The target is an AlpA family phage regulatory protein from Acinetobacter.

Target sequence: MDQVIDRNENVLTESIEEPEAHSTVHIKPFLLSYNTVCKLLDIERNALRNLMKRDNQFPTPLKMGTSRQAAVYFDREEIEAWYQGFKERCRGQNEKI

Starting nanobody, numbered sequentially along its chain: QVQLQESGGGLVQAGGSLRLSCAASAASLDDYAVGWYRQAPGKERAAAAAANTKGRSYAADSVKGRFTISRDNAKNTVYLQMNSLKPEDTAVYYCAATNIYDPDDHYWGQGTQVTVSS

Modelled complex:
Amino acid sequence: MDQVIDRNENVLTESIEEPEAHSTVHIKPFLLSYNTVCKLLDIERNALRNLMKRDNQFPTPLKMGTSRQAAVYFDREEIEAWYQGFKERCRGQNEKI
Amino acid sequence: QVQLQESGGGLVQAGGSLRLSCAASAASLDDYAVGWYRQAPGKERAAAAAANTKGRSYAADSVKGRFTISRDNAKNTVYLQMNSLKPEDTAVYYCAATNIYDPDDHYWGQGTQVTVSS
């Protein structure tokens, strides 16, 4: 999760965000790498692969980017929507006892 | 292992159209995100259009409304319809595929030249 933020936060944190504080100083990437999704969900790559195979509602990535060969990225909004649905399914289980 | 072969490039006048094809062999593209990249002289290779495995597609802002990616999994083929071509669209166009379950499993075609004359 913080790999992009970790490196870019060191570049962006104090000189950009505080003195030139625009309303969007905490910019999150719109495109998430496979490894970033792993970090966000706190799982390893094999676990993400298995999740994608068993949950057909899990987002699938697109090929995007420059100079990087074969890079694929997930849409952040799709990942967030899937996670909200996941939380609702977990809460819904409590009523069926 | 996937092998990709592009075709359909060539010389076309500005305002014209071309359709590129990318035939895959040796393996199915069913689990692959696919895309068309282009590299103009002196520039880095960049994505022009992409499609995931569930029918979602994307086009870069510079070609949005003019380029349309499609895939036909039964023919194991990816297409790029290019309309309203401009001289700045002149580039080598590459087909690319990446396994959605394993990003290290990825492939490129050899490229096809598109030249748009003014």

All structures and binding effects described here are computed predictions, not laboratory measurements.

What happens when the starting binder receives Y58D in CDR2 together with Y101E and D102Y in CDR3?

Result: The variant is predicted to bind far more weakly, and it cannot be placed reliably on the target. Originally, binder Y58 rests against target M64, while Y101 lies along target R49, M52 and K53 and hydrogen-bonds through its backbone to target Y34 and R49. Binder D102 only grazes target R45. Trading two aromatic rings for acids probably removes useful packing, though no single substitution can be blamed.

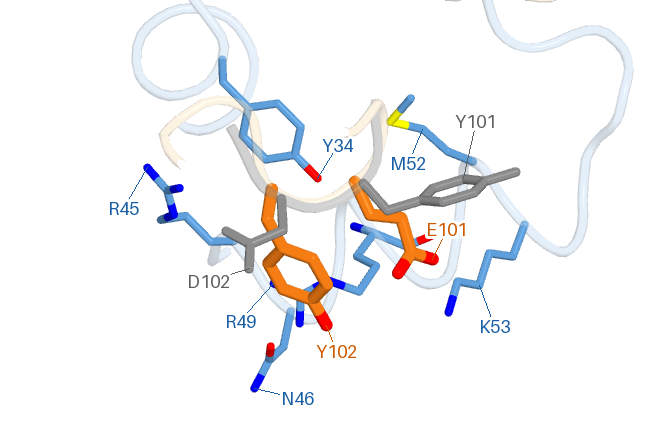
Y101E and D102Y laid onto the earlier pose, with old side chains gray, new ones orange and target residues, including R45, R49, M52 and K53, blue. Throughout, dashed lines are the polar contacts of just the one model drawn; the description keeps to bonds found in a majority of the models.

What does Y101K do on its own?

Result: The predicted effect is strongly negative, with no dependable pose. Lysine removes the ring that covered target R49, M52 and K53 and brings a positive charge toward two basic residues. Repulsion may contribute, but lost aromatic packing would also fit the earlier variant with glutamate here.

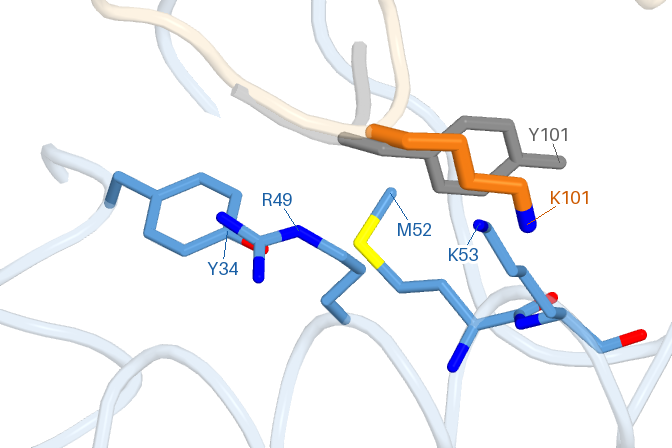
Y101K overlaid on the earlier pose beside target Y34, R49, M52 and K53.

How does the binder respond to A50P in CDR2?

Result: This substitution is predicted to be highly damaging. Binder A50 sits against target K63, whereas the proline's contacts cannot be assigned with confidence. Proline restricts the backbone and lacks an amide hydrogen, so it may distort the strand that presents this surface.

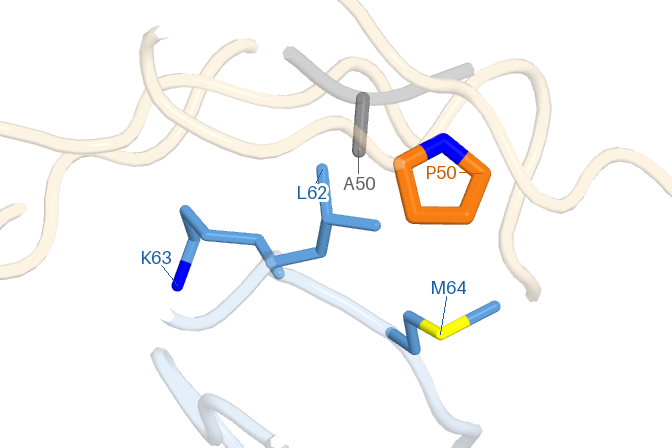
A50P superimposed on the earlier pose near target L62, K63 and M64.

What about N52T, also in CDR2?

Result: It is predicted to weaken binding greatly, leaving the pose uncertain. Binder N52 hydrogen-bonds to target T60 and touches target L62. Threonine is also polar, but it is shorter and branches next to the backbone, which may suit this space poorly.

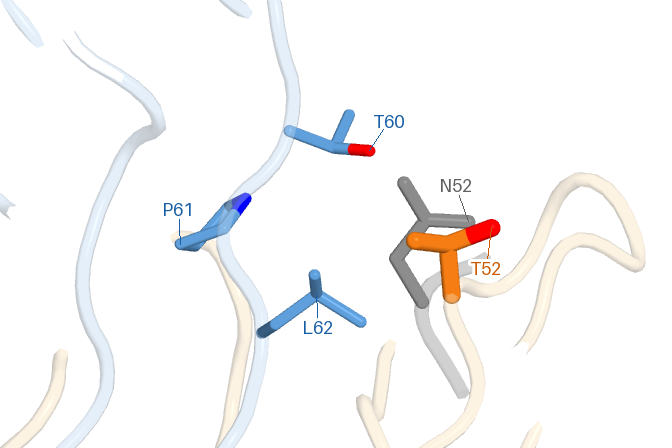
N52T laid onto the earlier pose beside target T60, P61 and L62.

What follows from I100H in CDR3?

Result: Much weaker binding is predicted, and no trustworthy arrangement emerges. Binder I100 nestles against target T60 and P61. An aliphatic side chain is a natural partner for a proline ring, and the flatter, more polar histidine probably matches it less well.

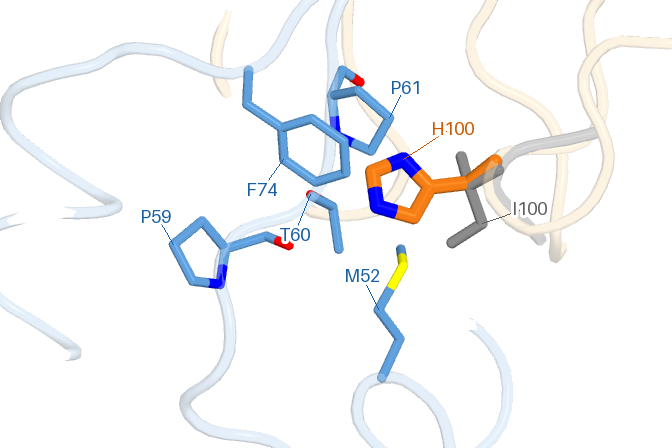
I100H overlaid on the earlier pose among target M52, P59, T60, P61 and F74.

How does A50F compare with the starting alanine?

Result: The predicted effect is strongly negative. The alanine's methyl group meets target K63, while the phenylalanine variant has no reliable placement. A large ring may hold the two proteins apart, and together with A50P this suggests a need for a small residue that leaves the backbone undisturbed.

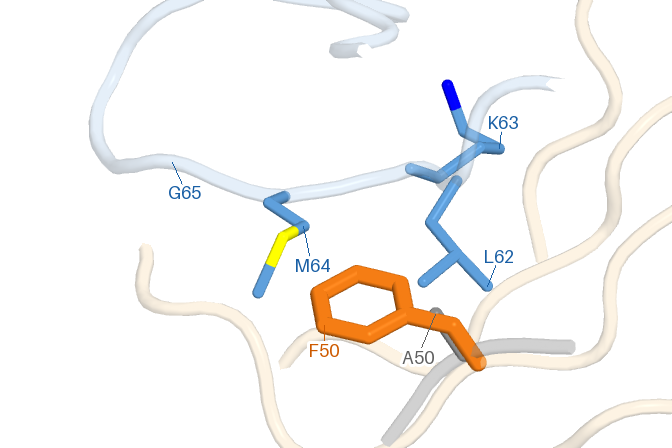
A50F superimposed on the earlier pose along target L62, K63, M64 and G65.

What happens with N52G, which removes a side chain?

Result: The variant is predicted to bind more tightly and becomes the running best. The asparagine's hydrogen bond to target T60 disappears, and glycine only brushes target P61 and L62. Binder R56 also loses its packing and salt bridge with target D75. These losses do not explain the gain, although glycine might ease a local constraint that threonine does not.

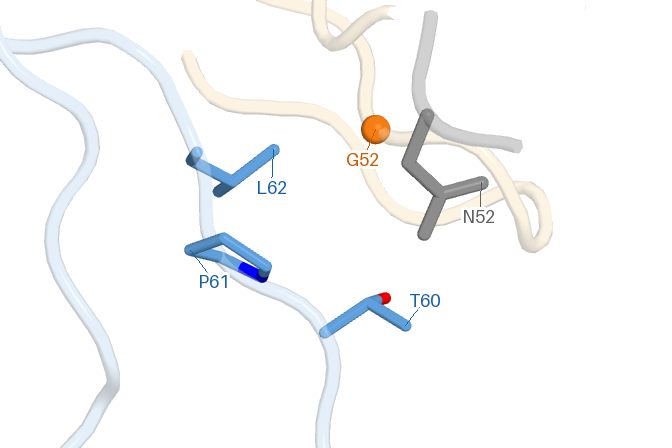
N52G beside target T60, P61 and L62.

With that glycine carried forward, what do A33R, G52T and I100T do together?

Result: The combination is predicted to be very damaging, and its pose is unresolved. Binder A33, in CDR1, lightly touched target P61, K63 and V72, so arginine adds bulk and positive charge near a lysine. Threonine at binder position 52 already fared badly alone, and I100T shrinks a side chain that lay against target M52, T60 and P61. Any of the three could contribute.

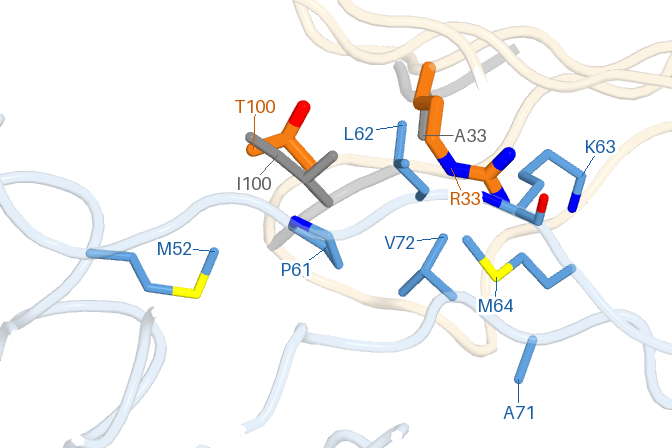
A33R and I100T laid onto the earlier pose near target M52, P61, K63 and V72.

What is the effect of D104N in CDR3?

Result: It is predicted to weaken binding sharply, with no dependable set of new contacts. In the running best, binder D104 makes only marginal contact with target R45. Neutralizing the acid may remove an electrostatic attraction, but so faint a contact hardly explains the size of the drop.

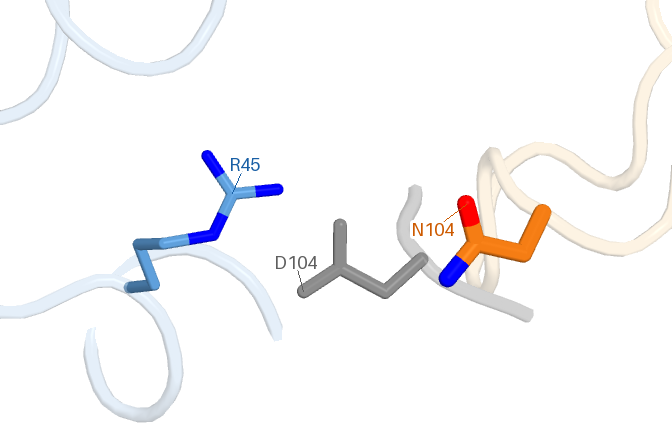
D104N shown with target R45.

How does Y58L fare?

Result: The variant is predicted to bind more weakly. Binder Y58 leaned on target M64, and leucine reaches both M64 and L62. Elsewhere, binder A50 gains contact with target M64, while binder W108 loses contact with target A70. Leucine keeps the patch hydrophobic, but the broad tyrosine ring may fit the methionine better.

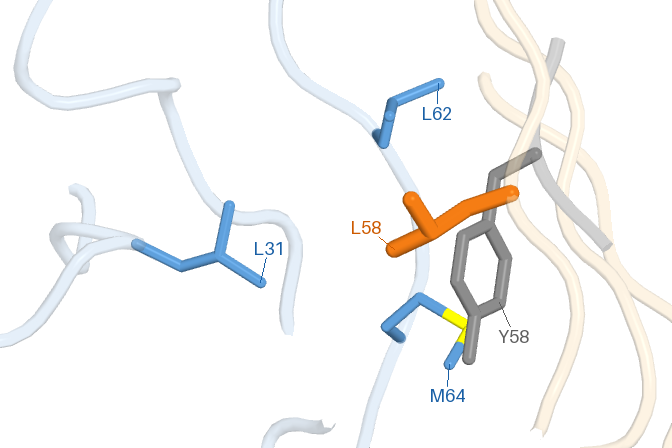
Y58L near target L31, L62 and M64.

What does G35E in CDR1 do?

Result: Its predicted effect is strongly negative, and the binder's placement becomes uncertain. Binder G35 just grazes target K63. Glutamate could in principle pair with that lysine, but there may be no room for a long side chain where glycine had none.

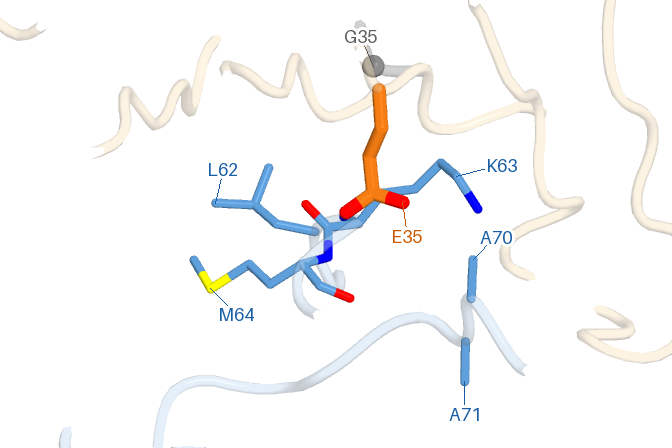
G35E overlaid on the earlier pose near target L62, K63, M64, A70 and A71.

And A96Y, at the base of CDR3?

Result: Binding is predicted to be far weaker. Binder A96 lies against target K63, and no reliable pose shows where tyrosine would go. Crowding is a plausible cause, as with the other enlargements around this lysine.

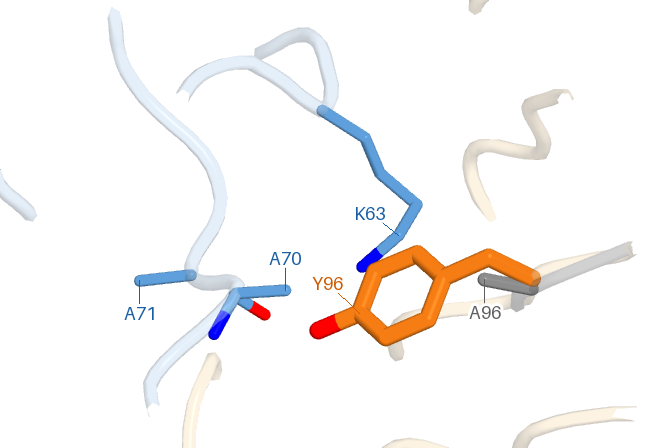
A96Y superimposed on the earlier pose beside target K63, A70 and A71.

What comes of combining Y58L, I100F and Y101S?

Result: The trio is predicted to be highly damaging and yields no convincing complex. Y58L, facing target M64, was already unfavorable alone. I100F puts a larger ring where isoleucine met target M52, T60 and P61, and Y101S removes the ring lying along target R49, M52 and K53. Packing probably suffers, though the shares cannot be separated.

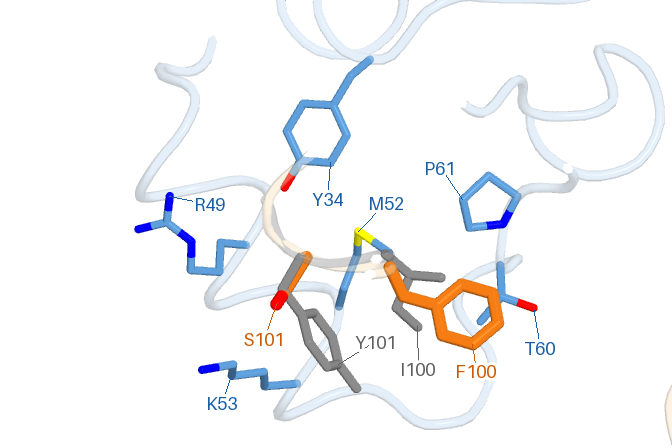
I100F and Y101S laid onto the earlier pose near target R49, M52, K53, T60 and P61.

What happens when R56K exchanges one basic residue for another in CDR2?

Result: The substitution is predicted to be advantageous and joins N52G in the running best. Like arginine, lysine hydrogen-bonds to the backbone of target T60 and forms a salt bridge with target E78. It also settles against target L62. The slimmer side chain may therefore add nonpolar contact while preserving the charge pairing.

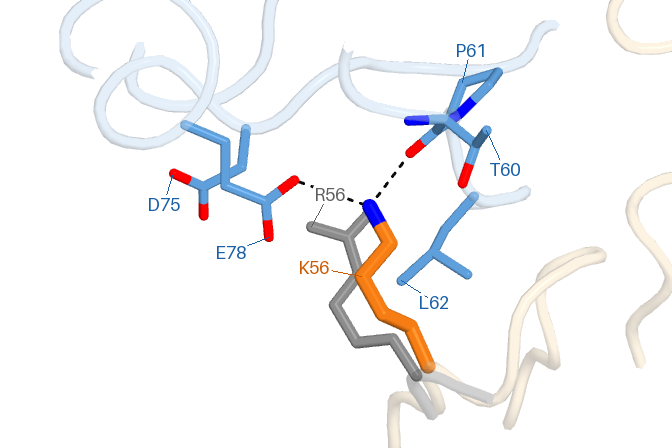
R56K among target T60, P61, L62, D75 and E78.

How does this design respond to G52N, D104N and H106F together?

Result: They are predicted to strengthen binding, and all three enter the running best. Where glycine made little contact, the restored N52 hydrogen-bonds to target E78 and the backbone of target T60. Binder D104, which in the preceding design formed a salt bridge with target R45, gives way to an asparagine whose backbone hydrogen-bonds to target R68. Binder H106 had no consistent partner, but F106 lies across target K63, T66, S67 and R68.

The pose also shifts. Binder A33 gains contact with target L62, and binder Y37 exchanges packing against target K63 for a hydrogen bond to its backbone and contact with target M64. Binder A47 loses its backbone hydrogen bond to target G65, and binder A50 leaves target K63. The new phenylalanine packing is a plausible contributor, but no variant isolates it. D104N was unfavorable alone and G52N reverses an earlier gain, so their effects appear to depend on context.

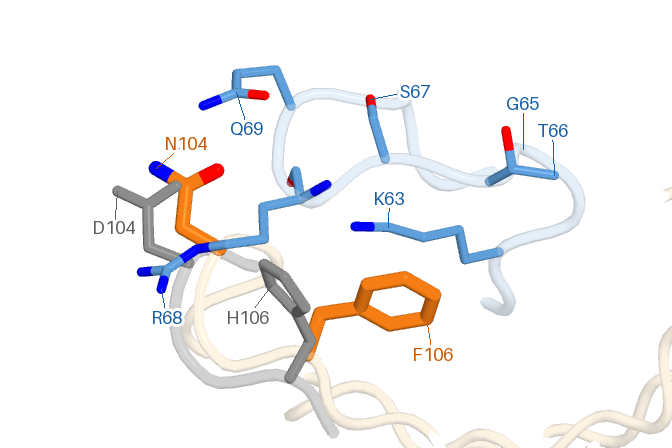
H106F and D104N, with the old binder laid onto the new pose, near target K63, T66, S67 and R68.

In this background, what does A33W do?

Result: The variant is predicted to bind much more weakly, without a reliable pose. Binder A33 now fits against target L62, and tryptophan probably overfills that space. Excess bulk would also fit the earlier combination containing A33R.

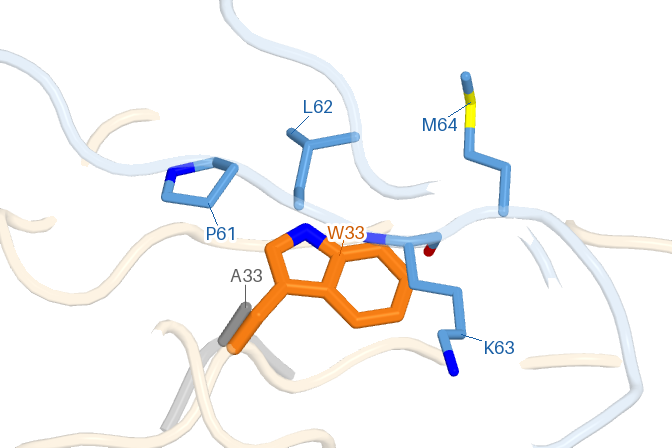
A33W overlaid on the earlier pose beside target P61, L62, K63 and M64.

What is the effect of reversing a CDR2 charge with K54E?

Result: The predicted effect is strongly negative, and the new contacts are uncertain. Binder K54 hydrogen-bonds to the backbone of target N56 and rests on target T60. Glutamate cannot donate that bond to a backbone carbonyl, and it may also be repelled by target E78.

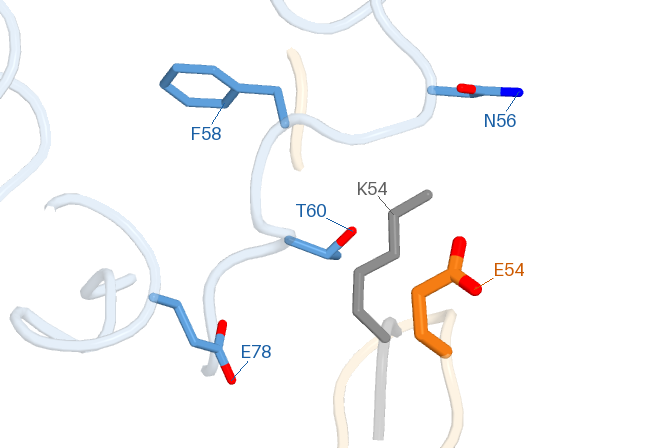
K54E with target N56, F58, T60 and E78.

Which design comes out best overall?

It is the variant carrying R56K, D104N and H106F, with position 52 back at its original asparagine. It is predicted to bind far more tightly than the starting nanobody, and its interface is modelled with confidence.

Final sequence: QVQLQESGGGLVQAGGSLRLSCAASAASLDDYAVGWYRQAPGKERAAAAAANTKGKSYAADSVKGRFTISRDNAKNTVYLQMNSLKPEDTAVYYCAATNIYDPNDFYWGQGTQVTVSS

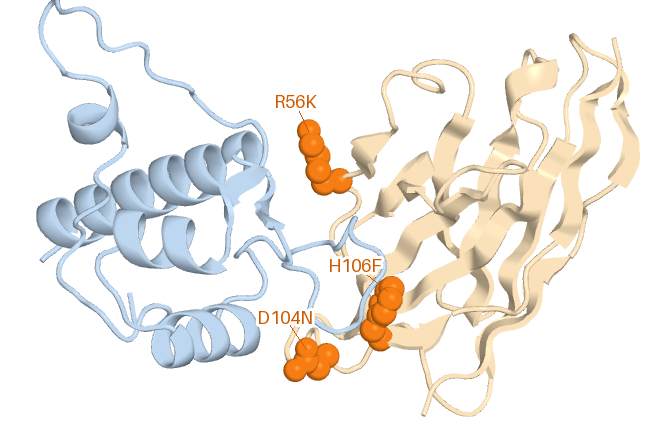
The whole final complex, with the target pale blue, the binder pale orange and the side chains changed by R56K, D104N and H106F as orange spheres.

What does this target want from a binder?

The predictions favor close packing along the target stretch from T60 to R68. Aliphatic binder I100 covers target T60 and P61, aromatic Y37 and Y58 meet target M64, and F106 and W108 lie against the loop around target T66. Another aromatic ring, binder Y101, covers target R49, M52 and K53 on a helix.

In CDR2, they favor lysines: K54 bonds to the backbone of target N56, and K56 forms salt bridges with target D75 and E77 in the final pose. Positions 52 and 104 depend on their company. Glycine at 52 and aspartate at 104 are favored in the earlier pose, while asparagines at both work alongside F106.

The predictions argue against bulky residues at binder positions 33, 35, 50 and 96, proline at 50, threonine at 52, an acid at 54, polar replacements for I100, and loss of the rings at 58 and 101.